# Tuning a minibinder against 3-hydroxyanthranilate 3,4-dioxygenase

The starting design is a 65-residue minibinder with five strands, set against 3-hydroxyanthranilate 3,4-dioxygenase from *Yarrowia lipolytica*. All structures and outcomes here are computed predictions, unverified by experiment.

Target sequence: MLQEPINLPKWLEENQHLLKPPVNNFCIQRGGYTVMIVGGPNARTDYHINQTPEWFHQKKGHMTLKVVDDGEFRDITINEGDIFLLPANVPHNPVRYADTIGVVVEQDRPEGMKDALRWYCPNEKCREIVFENSFQLVDLGTQIKEAILDFDGDIEKRTCKACGTVATSRP

Starting binder sequence: GYTYTLIEPFEYDGQDYYFFERRDENGRIAYVVDYFVEEEDALYVFIVEEMDGDLVITRYEVYPR

In silico complex, binder last:
Amino acid sequence: MLQEPINLPKWLEENQHLLKPPVNNFCIQRGGYTVMIVGGPNARTDYHINQTPEWFHQKKGHMTLKVVDDGEFRDITINEGDIFLLPANVPHNPVRYADTIGVVVEQDRPEGMKDALRWYCPNEKCREIVFENSFQLVDLGTQIKEAILDFDGDIEKRTCKACGTVATSRP
Amino acid sequence: GYTYTLIEPFEYDGQDYYFFERRDENGRIAYVVDYFVEEEDALYVFIVEEMDGDLVITRYEVYPR
């Protein structure tokens, strides 16, 4: 059954006041793709690896998309009004700020495709992978939260094996 | 009516929130975060799913006081 079009300015007038911690994210359309309206702030250190592309637009204010691009750590500023297409398999950490509004579009993952959460050593001279957890998003809801909690609760997983630096799931 | 099972209480910026599993009379389950909005004198019940390590609102219900 076809859903009616959503007028985004009107949706924001009615709903943007609800975009605040602890639940900063609305899924407004779903079906083959997931269209989300995302507020801020957020504070996580994990990088997400999606084997499909992600599309970003900043409706209000900017965001910083931290990425690992061909082995190099980069910060990509997505300014108000910008659109950005993140290719598949680029590790990324979206940093969002208070009073900002973003639009994110992700696709449903093809069968057998896995996402991952990855933590890198915070020592800039090291930057080795400290821990990674791979999963299929067919079991949405709990798998990513479980991976973060598993990381937070285990000092050995949080300890960089190359240099000994202890990582955290929060900055 | 609904049957609620508390998963976790949490607090943000001086406001209490409650994360529940909510079961209806037909046995259907939803996951919800309750939040009272003082400015509107209303309880918001956010139906949520976990995506990318965050709770994502997929719909909500409003109960005026």

The binder's fifth strand lies along a target strand, where its Ile57 forms backbone hydrogen bonds with target Asn25 and Cys27. Aromatic binder side chains cover target Leu18, Pro21 and Pro22. Binder Glu8, Glu49 and Asp54 form salt bridges with target Lys145, Arg30 and Arg44, respectively.

Every substitution below is in the binder, and each variant is built on and compared with the best design so far.

## Glu50→Leu + Asp54→Ser + Val56→Thr

Binder Glu50 rests against target Ile144, Asp54 pairs with target Arg44, and Val56 lies over target Asn25, Phe26 and Cys27. Here replacing all three lowers predicted binding. The model cannot place the variant reliably, so the loss of the Arg44 partner is only a possible cause.

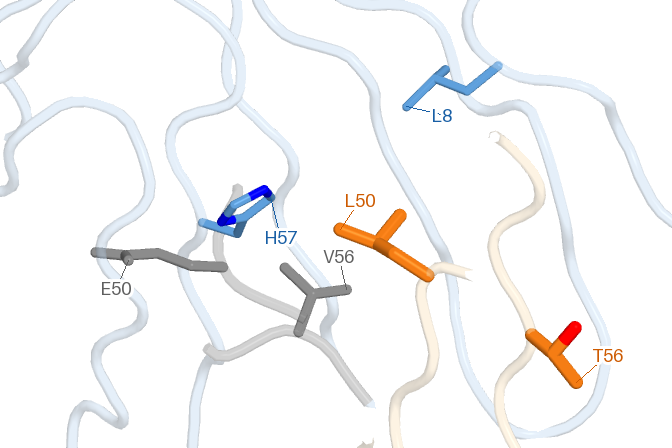
Glu50→Leu and Val56→Thr near target Leu8 and His57, with the old binder overlaid on the new pose, old side chains gray, new ones orange and target residues blue. Throughout, dashed lines are the polar contacts of just the one model drawn; the text follows the consensus of the predictions, so the two can differ.

## Tyr44→Trp + Glu50→Leu + Val56→Thr

The same substitutions at 50 and 56 now accompany a larger ring in place of binder Tyr44, which touches target Leu18. Predicted affinity declines from the starting design. No dependable pose emerges to show which change is responsible.

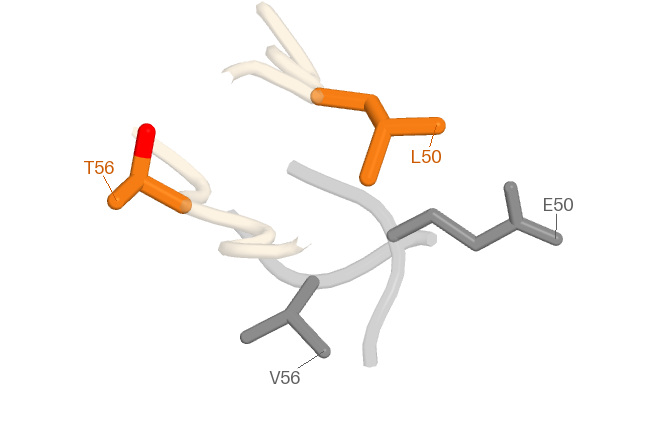
Glu50→Leu and Val56→Thr, with the old binder overlaid on the new pose.

## Glu40→Ser + Tyr44→Asn + Glu49→Asp

Binder Glu40 grazes target His17, Tyr44 covers target Leu18, and Glu49 pairs with target Arg30. Grafting these substitutions onto the starting design loosens its predicted grip. The pose is uncertain, though the shorter side chains may fall short of their partners.

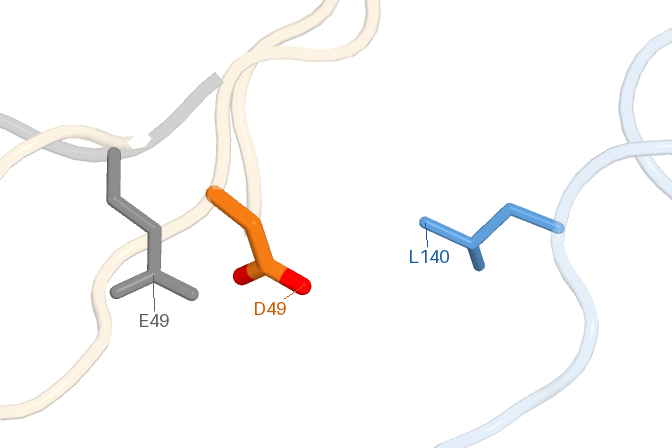
Glu49→Asp near target Leu140, with the old binder overlaid on the new pose.

## Phe10→Met + Asp54→Trp

Binder Phe10 sits on target Pro22, while Asp54 makes the salt bridge to target Arg44. This variant is predicted to bind better and becomes the best design so far.

Met10 keeps the proline contact, and Trp54 lies against target Asn42 and Arg44. A broad indole ring suits arginine's flat face, which may compensate for the lost charge pair, but either substitution could supply the gain.

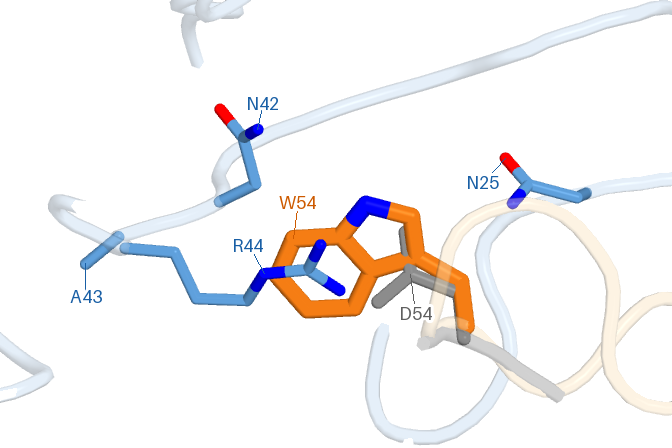
Asp54→Trp beside target Asn25, Asn42, Ala43 and Arg44.

## Glu40→Tyr + Met51→Ile + Asp52→Arg

Binder Glu40 now hydrogen-bonds to target His17, and Met51 touches target Cys27, Thr34 and Met36. Binder Asp52 hydrogen-bonds to target His48 and Arg44, although the target's like-charged Glu54 and Glu106 are close. Here the substitutions lower predicted binding and are dropped.

Tyr40 rests on target His17, and Arg52 forms salt bridges with target Glu106 and Asp108. However, Arg52 loses the aspartate's hydrogen bonds and approaches the target's positive Arg109, while Ile51 loses target Met36. These costs may outweigh the new charge pairs.

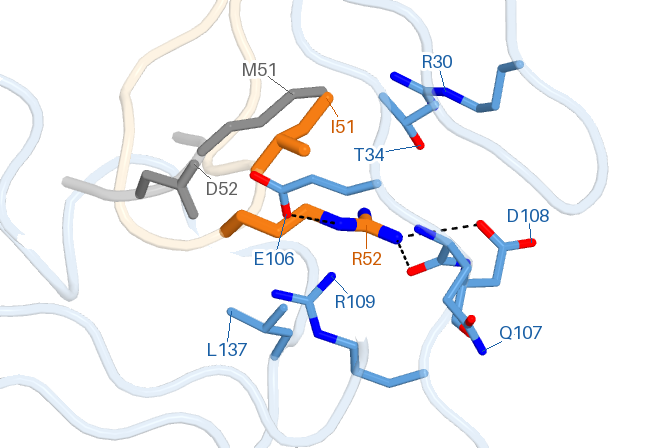
Asp52→Arg and Met51→Ile near target Thr34, Glu106, Asp108, Arg109 and Leu137.

## Phe46→Asp + Asp52→Glu + Gly53→Trp

Binder Phe46 covers target Leu18. In the binder's loop, Asp52 bonds to target His48, and both it and Gly53 make backbone hydrogen bonds with target Arg44. Predicted affinity falls far below that of the best design so far.

No reliable pose results. Plausible causes include a charge placed against a hydrophobic patch and a bulky residue in a loop that may need glycine's flexibility.

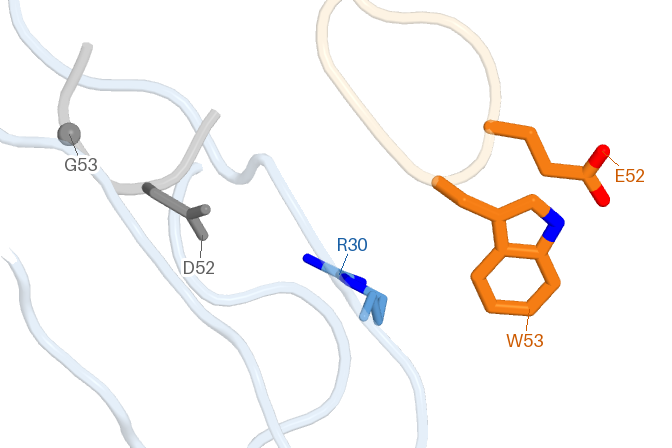
Asp52→Glu and Gly53→Trp near target Arg30, with the old binder overlaid on the new pose.

## Glu50→Leu + Trp54→Glu + Val56→Thr

Binder Glu50 hydrogen-bonds to the target backbone from Gln143 to Lys145. Trp54 leans on target Asn42 and Arg44, and Val56 covers target Asn25 through Cys27 and Met36. Grafting these substitutions onto the best design so far improves its predicted grip, and all three are carried forward.

Leu50 meets target Ile144, Glu54 restores the salt bridge to target Arg44, and Thr56 keeps valine's contacts while adding a hydrogen bond to target Asn25. Leu50 and Thr56 also appeared in two losing variants, so their companions at binder positions 10, 44 and 54 probably matter.

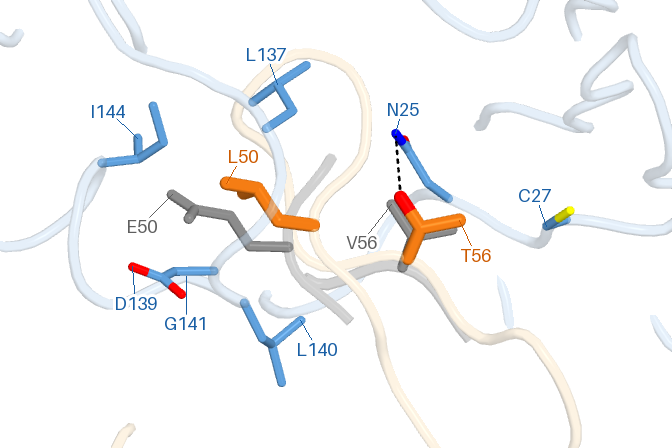
Glu50→Leu and Val56→Thr near target Asn25, Cys27, Leu137, Leu140 and Ile144.

## Phe19→Trp + Glu49→Arg

Binder Phe19 only brushes target Lys145, while Glu49 pairs with target Arg30 and touches target Leu140. This variant is predicted to bind about as well and is not kept.

Trp19 reaches target Gly141 and Lys145. Arg49 faces a like charge in target Arg30 but finds a salt bridge with target Asp139, so gains and losses may cancel.

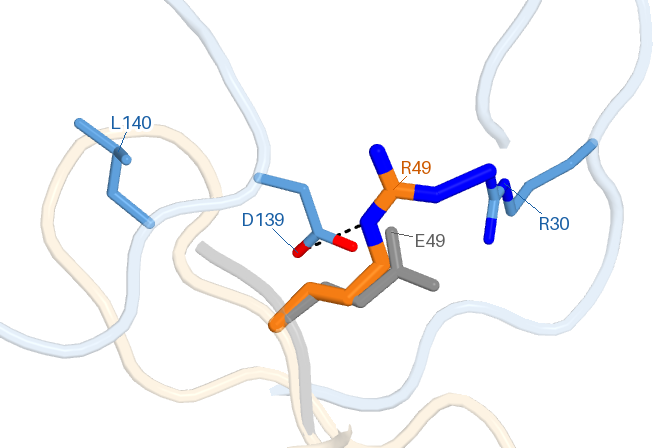
Glu49→Arg among target Arg30, Asp139 and Leu140.

## Ala30→Glu + Asp34→Met + Thr58→Val

Binder Ala30 and Asp34 have no consistent partner on the target, and Thr58 only skims target Phe26, Cys27 and Arg30. Here the substitutions keep predicted binding roughly steady and are not retained. The new side chains stay just as peripheral, which probably explains the neutral result.

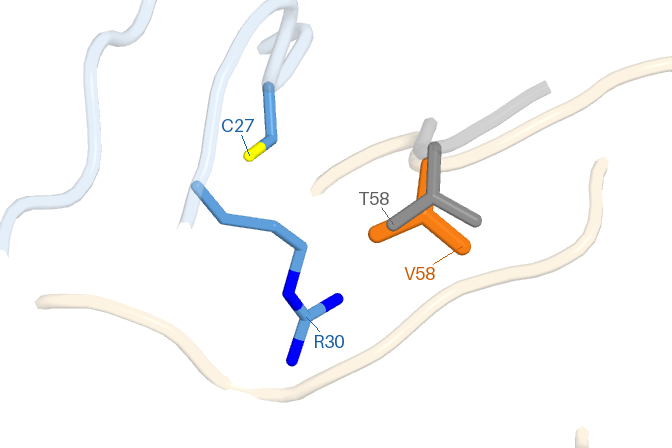
Thr58→Val beside target Cys27 and Arg30.

## Asp52→His + Tyr60→Met

Binder Asp52 now touches target His48 and pairs with target Arg109. Binder Tyr60 hydrogen-bonds to target Asn15 and covers target Leu18 and Phe26. Predicted affinity drops steeply from the best design so far.

The model finds no convincing placement. Methionine lacks tyrosine's ring and hydroxyl, and histidine lacks aspartate's negative charge, so either change could contribute.

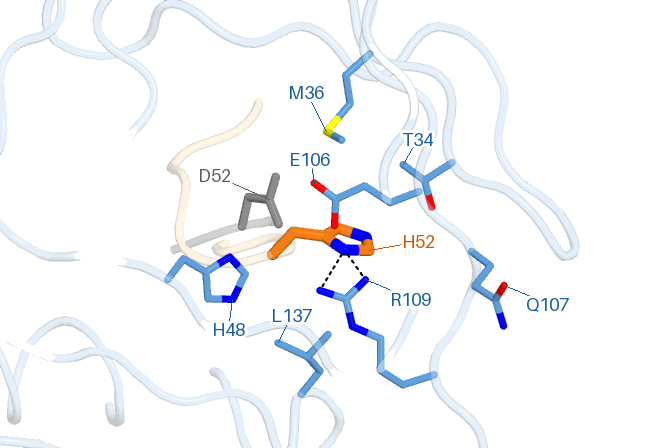
Asp52→His near target His48, Glu106, Arg109 and Leu137.

## Leu6→Glu + Tyr12→Glu + Glu40→Asp

Binder Tyr12 rests on target Pro21, whereas Leu6 and Glu40 make no lasting contact in the current design. Grafting on these substitutions greatly loosens the predicted grip.

The binder shifts, bringing Glu12 to target Pro22 and Asp40 into a hydrogen bond with target His17. Binder Met10, Tyr31 and Val33 lose their hydrophobic partners. Removing the ring from the proline may unseat this edge, though the added negative charge could also matter.

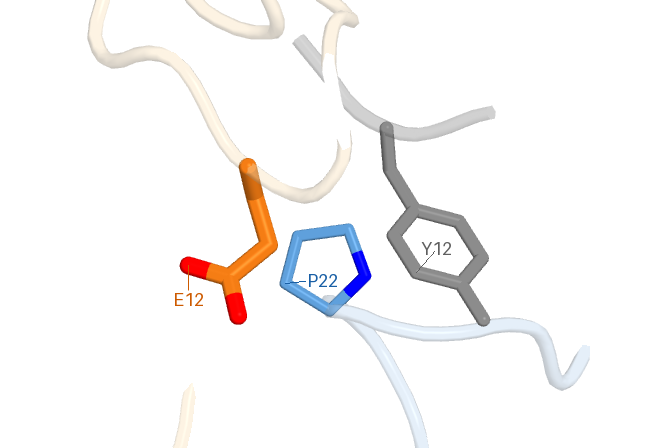
Tyr12→Glu beside target Pro22, with the old binder overlaid on the new pose.

## Glu8→Lys + Phe46→Leu + Ile57→Gln

Binder Glu8 pairs with target Lys145, Phe46 touches target Leu18 and Val23, and Ile57 nestles against target Val23 and Phe26. This variant is predicted to bind far worse.

Without a trustworthy pose, the reasons are tentative. Lys8 could repel target Lys145, and polar Gln57 could weaken the packing that supports the strand pairing.

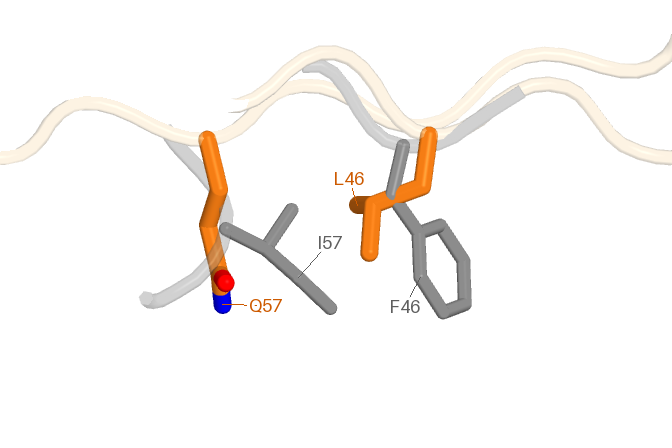
Ile57→Gln and Phe46→Leu, with the old binder overlaid on the new pose.

## Phe46→Leu + Glu54→Asp + Thr58→Val

Binder Phe46 covers target Leu18 and Val23, Glu54 pairs with target Arg44, and Thr58 sits at the fringe of the interface. Here the substitutions raise predicted binding and are carried forward.

Leu46 keeps only target Val23, Asp54 keeps the salt bridge, and Val58 stays marginal, so these contacts do not explain the gain. Elsewhere, binder Glu8, Leu50 and Met51 pick up target Leu149, Phe135 and Arg30, respectively, suggesting a closer overall fit.

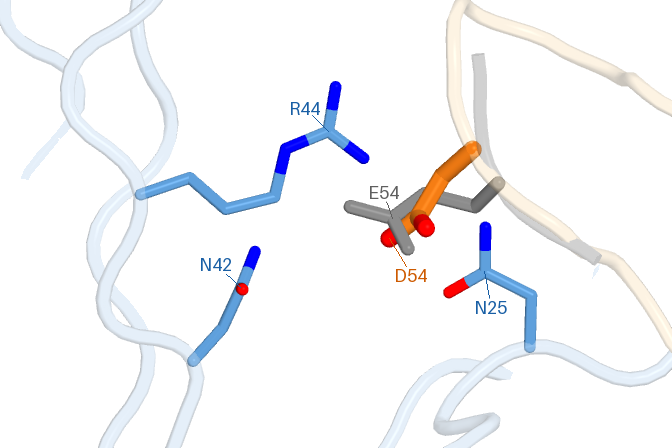
Glu54→Asp beside target Asn25, Asn42 and Arg44.

## Val48→Trp + Glu49→Val + Ile57→Met

Binder Val48 grazes target Val23, Glu49 pairs with target Arg30, and Ile57 fits against target Val23 and Phe26. Predicted affinity declines sharply from the best design so far, which stands.

The pose is unresolved. Crowding by tryptophan, the missing salt bridge and the loss of isoleucine's strand-favoring branched shape are all possible causes.

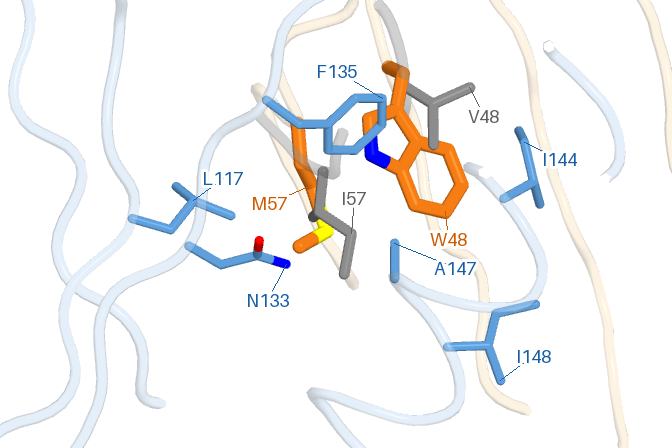
Ile57→Met and Val48→Trp near target Leu117, Phe135, Ile144 and Ile148, with the old binder overlaid on the new pose.

## The final design

The overall best design carries Phe10→Met + Phe46→Leu + Glu50→Leu + Val56→Thr + Thr58→Val, with position 54 back at aspartate. It is predicted to bind far better than the start, with moderate confidence in the modelled interface.

Final binder sequence: GYTYTLIEPMEYDGQDYYFFERRDENGRIAYVVDYFVEEEDALYVLIVELMDGDLTIVRYEVYPR

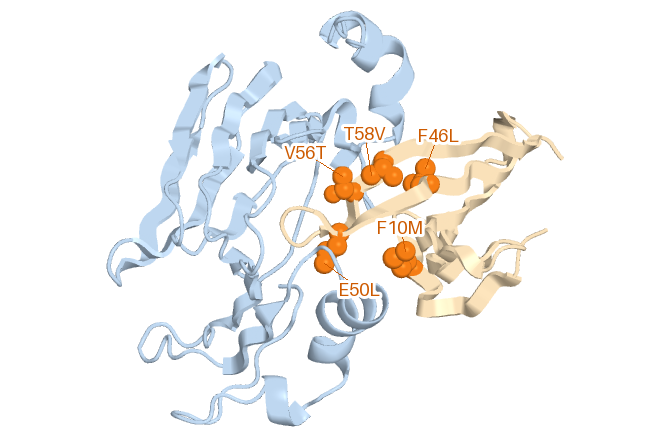
The final complex, with the target pale blue, the binder pale orange and side chains that differ from the start as orange spheres.

## What this target wants from a binder

The predictions favor a binder strand paired with target Asn25 through Cys27. Binder Ile57 supplies backbone hydrogen bonds and branched hydrophobic packing, while Thr56 adds a hydroxyl for target Asn25.

Around that strand, they favor hydrophobic cover. Binder Tyr12, Tyr17, Tyr44 and Tyr60 place rings over target Leu18, Pro21, Pro22 and Phe26, while methionine at 10 and leucine at 46 suffice. Binder Leu50 meets target Phe135, Leu137 and Leu140, and Met51 reaches target Met36.

They also favor acids at binder positions 49 and 54, facing target Arg30 and Arg44, although alternatives that make other contacts appear tolerable. The binder's Asp52 and Gly53 suit the loop beside target His48 and Arg44.

The predictions disfavor variants that alter that loop, replace Ile57, swap out tyrosine at 12, 44 or 60, or put an acid at 46 or lysine at 8. Because the substitutions came in groups, each of these position-specific preferences remains an inference.